Researcher: The target is formate dehydrogenase subunit delta from Pseudonocardia, possibly just one domain of it: MKREESSIPTNVRMANDLAPYVRHFPAAVAHVELAEYLRRYWDSRMRLALFAQIDADQSGSDPLVLAAVALLRGQGTSLPDGP

The starting binder is a nanobody, numbered sequentially along its chain: QVQLQESGGGLVQAGGSLRLSCAASGSIAGLLFVGWYRQAPGKEREFVAGIDVFGRIDYADSVKGRFTISRDNAKNTVYLQMNSLKPEDTAVYYCAVKPPGGGDPDVRDVSSLDYWGQGTQVTVSS

Predicted starting complex, target first:
């Protein structure tokens, strides 16, 4: 489906659209690959917006996105732990 | 804003080969997807081949085994090697990309691509 759902925040929608690209990896690896993509190719403004949108409401987020975000936030040693 | 420039098109006899190039502005390493599409006279633009940022490659059934997509990150260029060309391969060939970030994963739907090149003509004579 090419159409984005209008009720899901923008950065969550963009991140959800990445999940199909990594689903061919083993489940334990897919979220790591997604997190690395976000680290390398999203700027910090985009990542922080994603974090804020997920913190406001997790219900629209793909489980792989949630796992990738948890990994990214854990890589920042000064950031609070927050699944 | 990605700028794309195709090259390598031309006239070739059936059974011959051509190599198309698509040069992108800036680095291609982060582009979610780069694909080749073609449009024959009187037909809709159709998917030919594509490669995503994670290295997955896909081909249309009609070209599988004859065409090979590849990328050279150092040159910021994606190639389409076209072998065993047939008259039915005659078309304007376009490259199109999804930039870094996110986007609709259905790359076979031409409306899902964000940026398009100008096209290069490939003509295969019988």
């Amino acid at each position: 489906m090419k159409r984005e759902e209008s009720s899901i925040p923008t950065n969550v929608r963009m991140a959800n659209d990445l999940a199909p690209y990594v689903r061919h990896f083993p489940a334990a690896v897919a979220h790591v690959e997604l997190a690395e993509y976000l680290r390398r190719y999203w700027d910090s403004r985009m990542r922080l917006a994603l974090f804020a949108q997920i913190d406001a409401d997790q219900s629209g987020s793909d489980p792989l996105v949630l796992a990738a975000v948890a990994l990214l936030r854990g890589q920042g040693t000064s950031l609070p732990d927050g699944p | 804003q990605v700028q794309l420039q195709e090259s390598g098109g031309g006239l070739v006899q059936a059974g011959g080969s051509l190599r198309l190039s698509c040069a992108a502005s800036g680095s291609i390493a982060g582009l979610l997807f780069v694909g080749w599409y073609r449009q024959a006279p009187g037909k809709e633009r159709e998917f030919v081949a594509g490669i995503d940022v994670f290295g997955r490659i896909d081909y249309a059934d009609s070209v599988k085994g004859r065409f090979t997509i590849s990328r050279d990150n150092a040159k910021n260029t994606v190639y389409l090697q076209m072998n065993s060309l047939k008259p039915e391969d005659t078309a304007v060939y376009y490259c199109a990309v999804k930039p870094p970030g996110g986007g609709d994963p259905d790359v076979r739907d031409v409306s899902s691509l964000d940026y398009w090149g100008q096209g290069t003509q490939v003509t295969v004579s019988s």

How does it sit?

Modeller: In CDR1, Leu32 rests against target Leu18, Tyr21 and Tyr37, all helical residues. In CDR2, Asp52 meets target Tyr21, Val53 meets Tyr37, Arg56 meets loop residue His24, and Phe54 lies among Tyr21, Val22, Phe25, Glu33 and Tyr37. In CDR3, the Gly101 backbone hydrogen-bonds to target Tyr37, while Pro105 contacts Asp17, Pro20 and Tyr21. All structures and binding outcomes here are computed, with no measured affinities behind them.

Researcher: The first step edits binder aspartate 104 to methionine, in CDR3, where it grazes target Asp17 and Tyr21. Does that strengthen binding?

Modeller: No, predicted binding gets weaker. The variant has no reliable pose, so contacts cannot explain why. The starting design remains the running best.

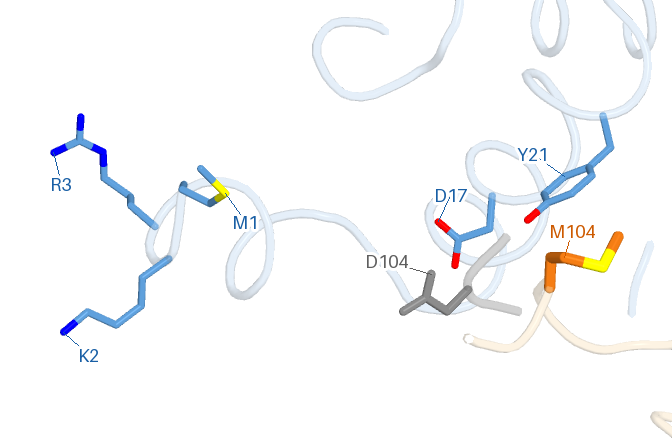
Aspartate 104 to methionine near target Asp17 and Tyr21, with the old side chain gray, the new one orange and target residues blue. These views use one predicted model apiece and draw its polar contacts as dashes; the text follows the consensus of the predictions, so the two can differ.

Researcher: I need a binder at least as good as the running best. Does valine 34 to methionine, at a CDR1 position without steady target contact, clear that bar?

Modeller: Yes, it is predicted to surpass it, and is carried forward. Met34 makes no steady contact either, while Gly101 loses its bond to target Tyr37 and Pro105 leaves Asp17. The contacts don't explain the gain; perhaps methionine changes how the binder's loops are supported.

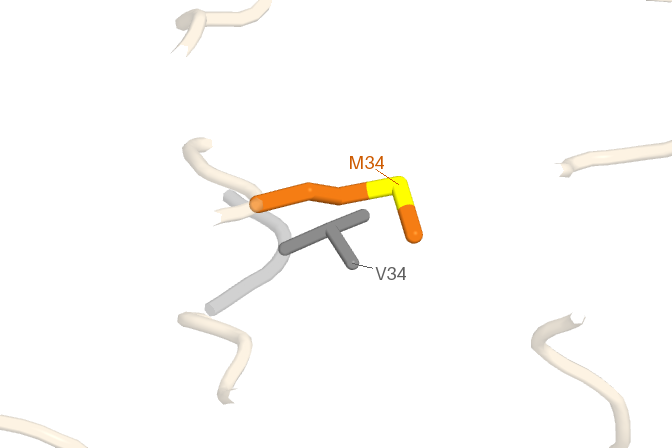
Valine 34 to methionine, with no target residue close enough to draw.

Researcher: Valine 53 to proline comes with glycine 101 to phenylalanine. Val53 leans on target Tyr37, and Gly101 now just brushes Asp17. Is this a gain-of-binding variant?

Modeller: No, it is predicted to lose heavily, with no dependable pose. Proline restricts the backbone, and phenylalanine adds bulk where there was no side chain. Either could disturb its loop.

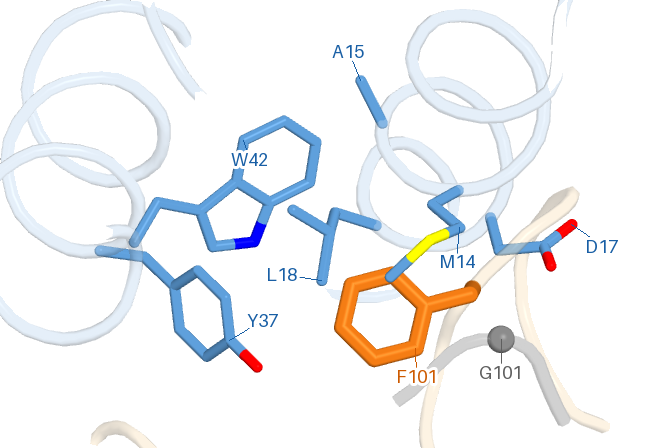
Glycine 101 to phenylalanine, overlaid on the earlier pose near target Asp17, Leu18 and Tyr37.

Researcher: Does phenylalanine 54 to isoleucine strengthen binding? The ring contacts target Tyr21, Val22, Phe25, Glu33 and Tyr37.

Modeller: No, modelled binding gets far weaker, and no clear pose emerges. Isoleucine is still hydrophobic, but smaller and branched, so it probably cannot replace a flat ring among these aromatic neighbours.

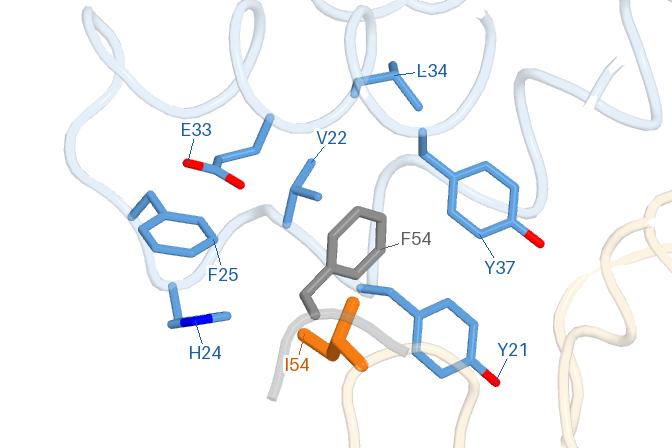
Phenylalanine 54 to isoleucine among target Tyr21, Val22, Phe25 and Tyr37.

Researcher: Now aspartate 104 to methionine is paired with valine 110 to proline, also in CDR3. Asp104 skims target Tyr21, and Val110 has no lasting contact. Does the pair at least match the running best?

Modeller: Yes, it surpasses it in the prediction, and both edits stay. Met104 settles against target Pro20 and Tyr21, a surface suited to a nonpolar side chain. Pro105 gives up those same residues, Asp52 leaves Tyr21, and Pro110 stays off the target. Since Met104 alone hurt the starting design, its value may depend on Pro110, Met34 or both.

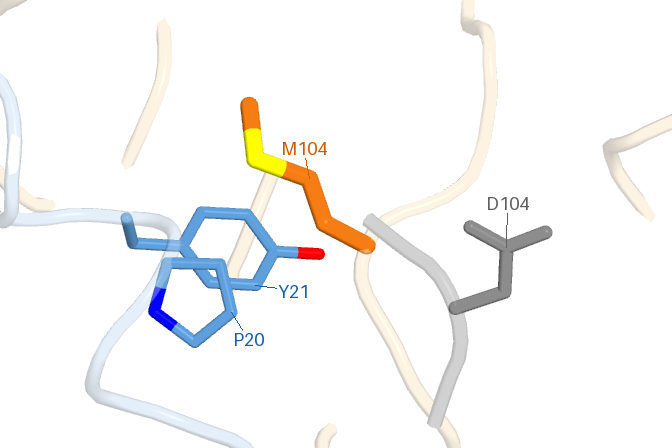
Aspartate 104 to methionine beside target Pro20 and Tyr21.

Researcher: Should arginine 56 to threonine, with serine 112 to asparagine, count as a gain? Arg56 lies against target His24, while Ser112 in CDR3 has no steady partner.

Modeller: Yes, it gains predicted binding and becomes the running best. Thr56 keeps touching His24 and adds a hydrogen bond to it, while Asn112 makes no steady contact. Asp52 returns to target Tyr21, and the Gly103 backbone now bonds to Asp17 and Tyr21. A short polar side chain plausibly suits the histidine, though neither edit is isolated.

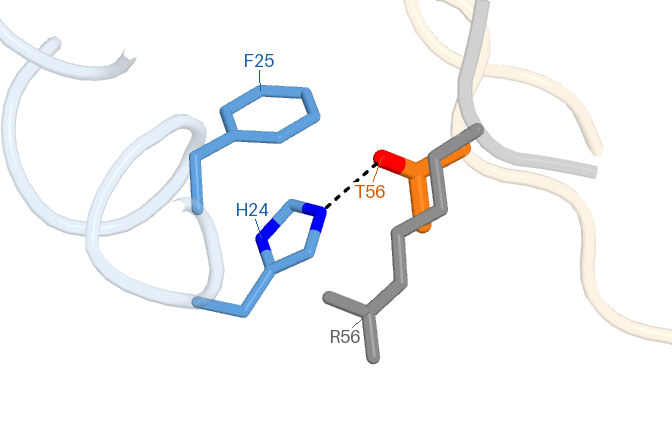
Arginine 56 to threonine beside target His24 and Phe25.

Researcher: Do lysine 98 to arginine and glycine 102 to proline strengthen binding? In CDR3, Lys98 lightly touches target Tyr21, as Gly102 does Asp17.

Modeller: No, computed binding is far weaker, without a trustworthy pose. Proline might bend the loop away from the bonds Gly103 makes, but the bulkier arginine could also be responsible.

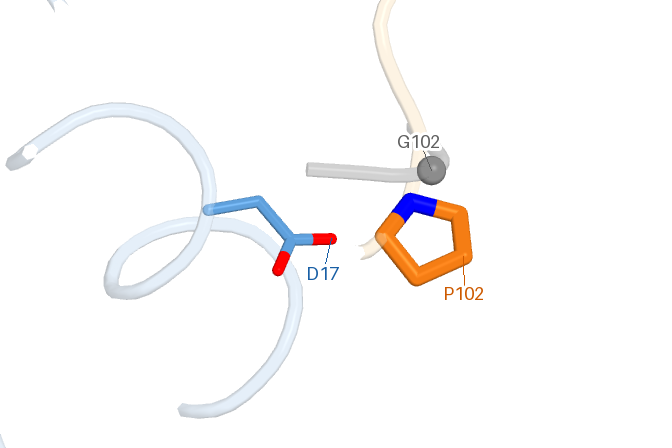
Glycine 102 to proline, overlaid on the earlier pose near target Asp17.

Researcher: Does phenylalanine 54 to tyrosine hold the level of the running best? Phe54 still sits among target Tyr21, Val22, Phe25, Glu33 and Tyr37.

Modeller: No, it is predicted to fall far short, and its placement is uncertain. Tyrosine adds only a hydroxyl, which suggests a snug site with no room or bonding partner for that group.

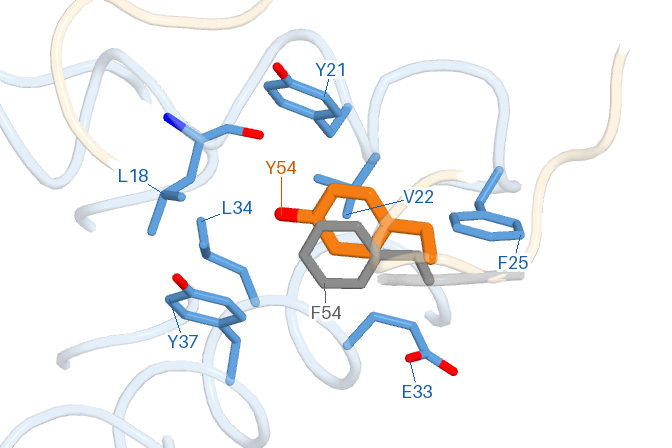
Phenylalanine 54 to tyrosine, overlaid on the earlier pose near target Tyr21, Phe25 and Tyr37.

Researcher: Is phenylalanine 54 to tyrosine a gain when joined by glycine 101 to serine? That covers the same aromatic site and the glancing contact with target Asp17.

Modeller: No, the predicted loss is large, again with no reliable pose. Tyr54 does that by itself, so this step shows only that serine fails to rescue it.

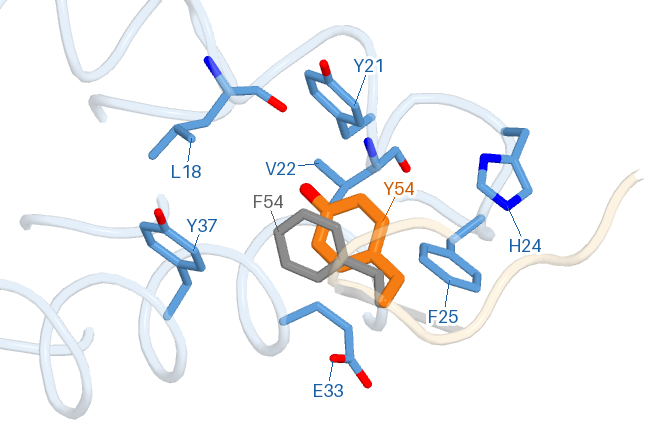
Phenylalanine 54 to tyrosine, overlaid on the earlier pose near target Tyr21, His24, Phe25 and Tyr37.

Researcher: Do lysine 98 to phenylalanine and glycine 101 to aspartate strengthen binding? The old residues only graze target Tyr21 and Asp17, respectively.

Modeller: No, expected binding drops sharply, and the pose is unresolved. Aspartate could crowd the loop or repel target Asp17, while phenylalanine swaps a flexible, charged chain for a rigid ring. Their effects cannot be separated.

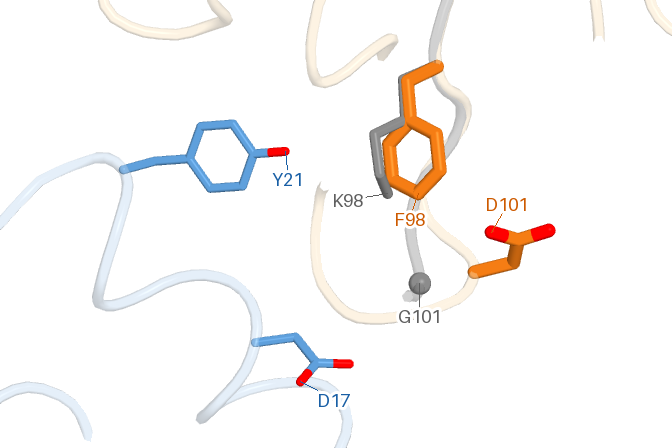
Lysine 98 to phenylalanine and glycine 101 to aspartate, overlaid on the earlier pose near target Asp17 and Tyr21.

Researcher: Leu32 nestles against target Leu18, Tyr21 and Tyr37. Does leucine 32 to arginine do at least as well as the running best?

Modeller: No, it falls far short in the prediction. The binder takes a different pose, with Arg32 lying against target Glu33 in a salt bridge. The hydrophobic patch probably rejects a charge, and the new ion pair does not make up for leaving it.

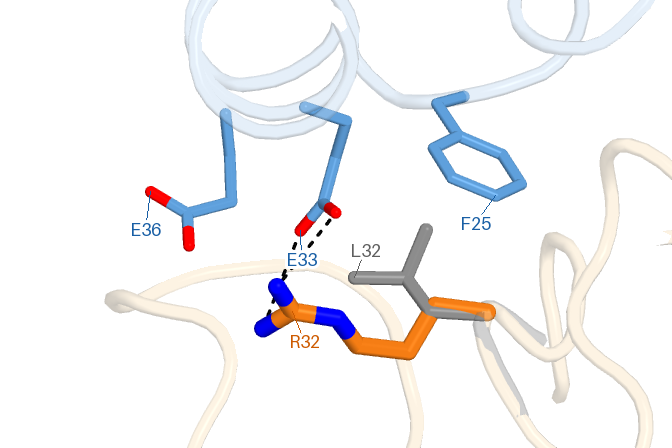
Leucine 32 to arginine near target Phe25, Glu33 and Glu36, with the old binder overlaid on the new pose.

Researcher: Is phenylalanine 54 to glutamine a gain-of-binding variant? It replaces the ring amid target Tyr21, Val22, Phe25, Glu33 and Tyr37.

Modeller: No, it loses much of its predicted binding and finds no convincing pose. A flexible amide is probably a poor filler here. Together with isoleucine and tyrosine, it suggests that both ring shape and nonpolar character matter.

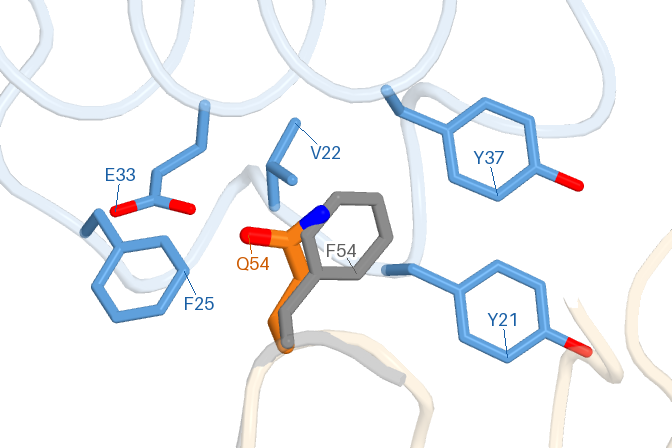
Phenylalanine 54 to glutamine, overlaid on the earlier pose near target Tyr21, Val22, Phe25 and Tyr37.

Researcher: Do leucine 32 to phenylalanine and methionine 104 to alanine strengthen binding? Leu32 contacts target Leu18, Tyr21 and Tyr37, and Met104 covers Pro20 and Tyr21.

Modeller: No, modelled binding gets far weaker, with no settled pose. Phenylalanine may overfill the leucine's space while alanine leaves a gap, disturbing the packing around target Tyr21 from both positions.

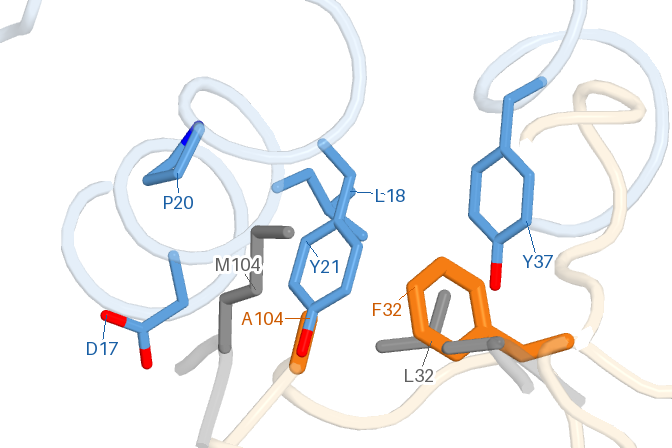
Leucine 32 to phenylalanine and methionine 104 to alanine near target Leu18, Pro20, Tyr21 and Tyr37.

Researcher: Does glycine 101 to serine alone meet the bar of the running best? The glycine only skims target Asp17.

Modeller: No, it is predicted to fall far below it. Ser101 has no steady target contact, and losing so faint a touch hardly explains the drop. The loop may need a backbone shape or tight turn that only glycine allows.

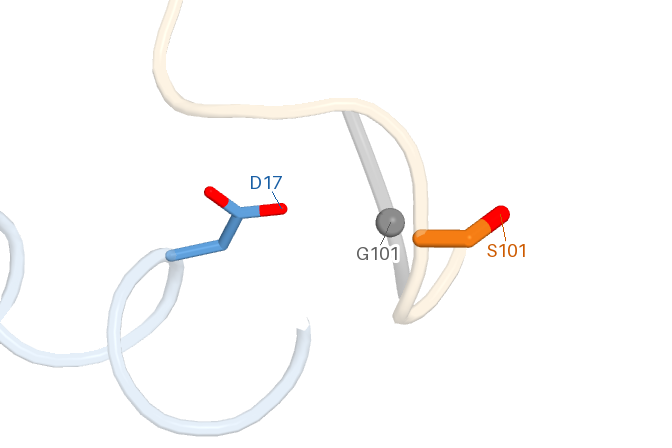
Glycine 101 to serine near target Asp17.

Researcher: Should glycine 103 to serine, with methionine 104 to alanine, count as a gain? The Gly103 backbone bonds to target Asp17 and Tyr21, and Met104 rests on Pro20 and Tyr21.

Modeller: No, it loses predicted binding. Ser103 lacks those bonds and merely brushes Asp17, Ala104 keeps Tyr21 but misses Pro20, and Leu32 loses target Leu18. The interface seems to loosen, though either edit could be the cause.

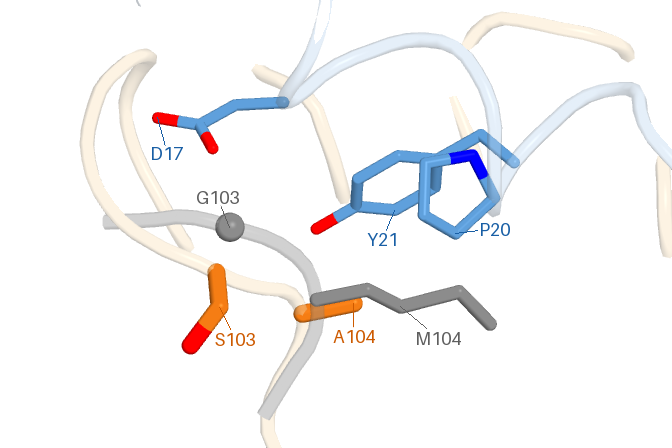
Glycine 103 to serine and methionine 104 to alanine near target Asp17, Pro20 and Tyr21.

Researcher: Does glycine 102 to asparagine strengthen binding? Gly102 makes only a passing contact with target Asp17.

Modeller: No, predicted binding stays about the same, and the edit is not kept. The Asn102 backbone gains a hydrogen bond to Asp17 while Gly103 loses its own, which looks like an even trade.

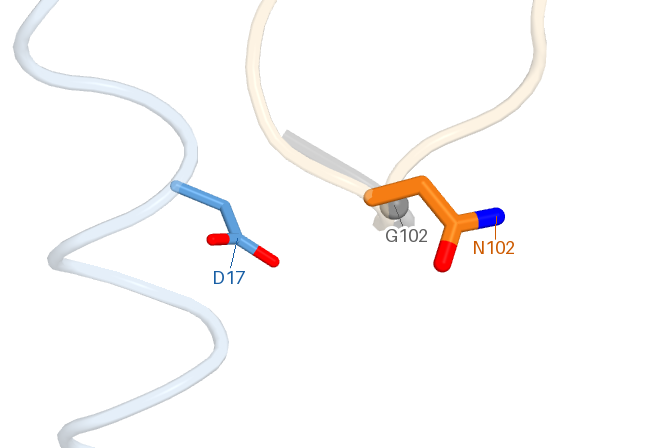
Glycine 102 to asparagine near target Asp17.

Researcher: Do leucine 32 to threonine and glycine 103 to asparagine keep pace with the running best? Leu32 sits on target Leu18, Tyr21 and Tyr37, and Gly103 bonds to Asp17 and Tyr21.

Modeller: No, they fall far short in the prediction. In a different pose, Thr32 touches and hydrogen-bonds to target Glu33, and Asn103 meets Glu36. As with Arg32, new polar contacts apparently cannot replace the original fit, although here the blame may be shared.

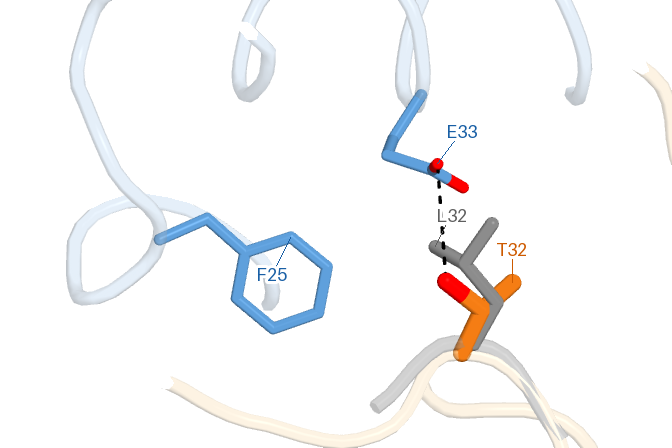
Leucine 32 to threonine near target Phe25 and Glu33, with the old binder overlaid on the new pose.

Researcher: Is glycine 101 to glutamate a gain-of-binding variant, at that position just grazing target Asp17?

Modeller: No, the computed loss is large. Glu101 finds no steady contact, the pose shifts, and Gly103 loses its bond to Asp17. Charge repulsion may contribute, but neutral serine also does badly, so losing glycine is the likelier common cause.

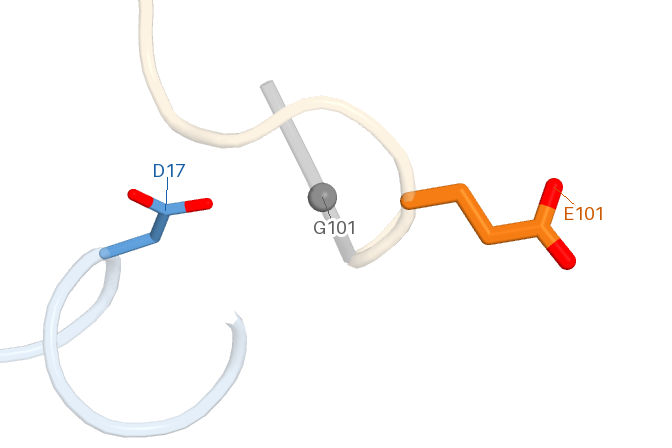
Glycine 101 to glutamate near target Asp17.

Researcher: Which design is best overall?

Modeller: The one carrying valine 34 to methionine, arginine 56 to threonine, aspartate 104 to methionine, valine 110 to proline and serine 112 to asparagine. It has a confidently modelled interface and is predicted to bind far better than the start: QVQLQESGGGLVQAGGSLRLSCAASGSIAGLLFMGWYRQAPGKEREFVAGIDVFGTIDYADSVKGRFTISRDNAKNTVYLQMNSLKPEDTAVYYCAVKPPGGGMPDVRDPSNLDYWGQGTQVTVSS

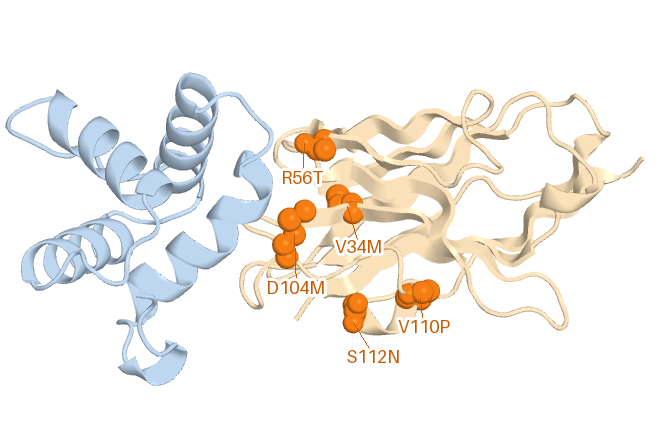
The final complex, with the target pale blue, the binder pale orange and side chains that differ from the start as orange spheres.

Researcher: What does this target want from a binder?

Modeller: The predictions favor nonpolar packing around target Tyr21 and Tyr37. On the binder, that means an unmodified phenyl ring at 54, leucine at 32 and, in this background, methionine at 104 over target Pro20 and Tyr21. Val53 adds contact with target Tyr37 and Tyr41, and Asp52 with Tyr21.

Hydrogen bonds complete the site: Thr56 to target His24, the Gly30 backbone to Tyr37, and the Gly103 backbone to Asp17 and Tyr21. The predictions also favor Met34, although it makes no steady contact, while Pro110 and Asn112 are supported only as parts of pairs.

They argue against replacing Phe54, putting a charge at 32 or giving up Leu32 for polar contacts with target Glu33, and adding a side chain at 101. Glycine is also the safer choice at 103, whereas 102 tolerates asparagine.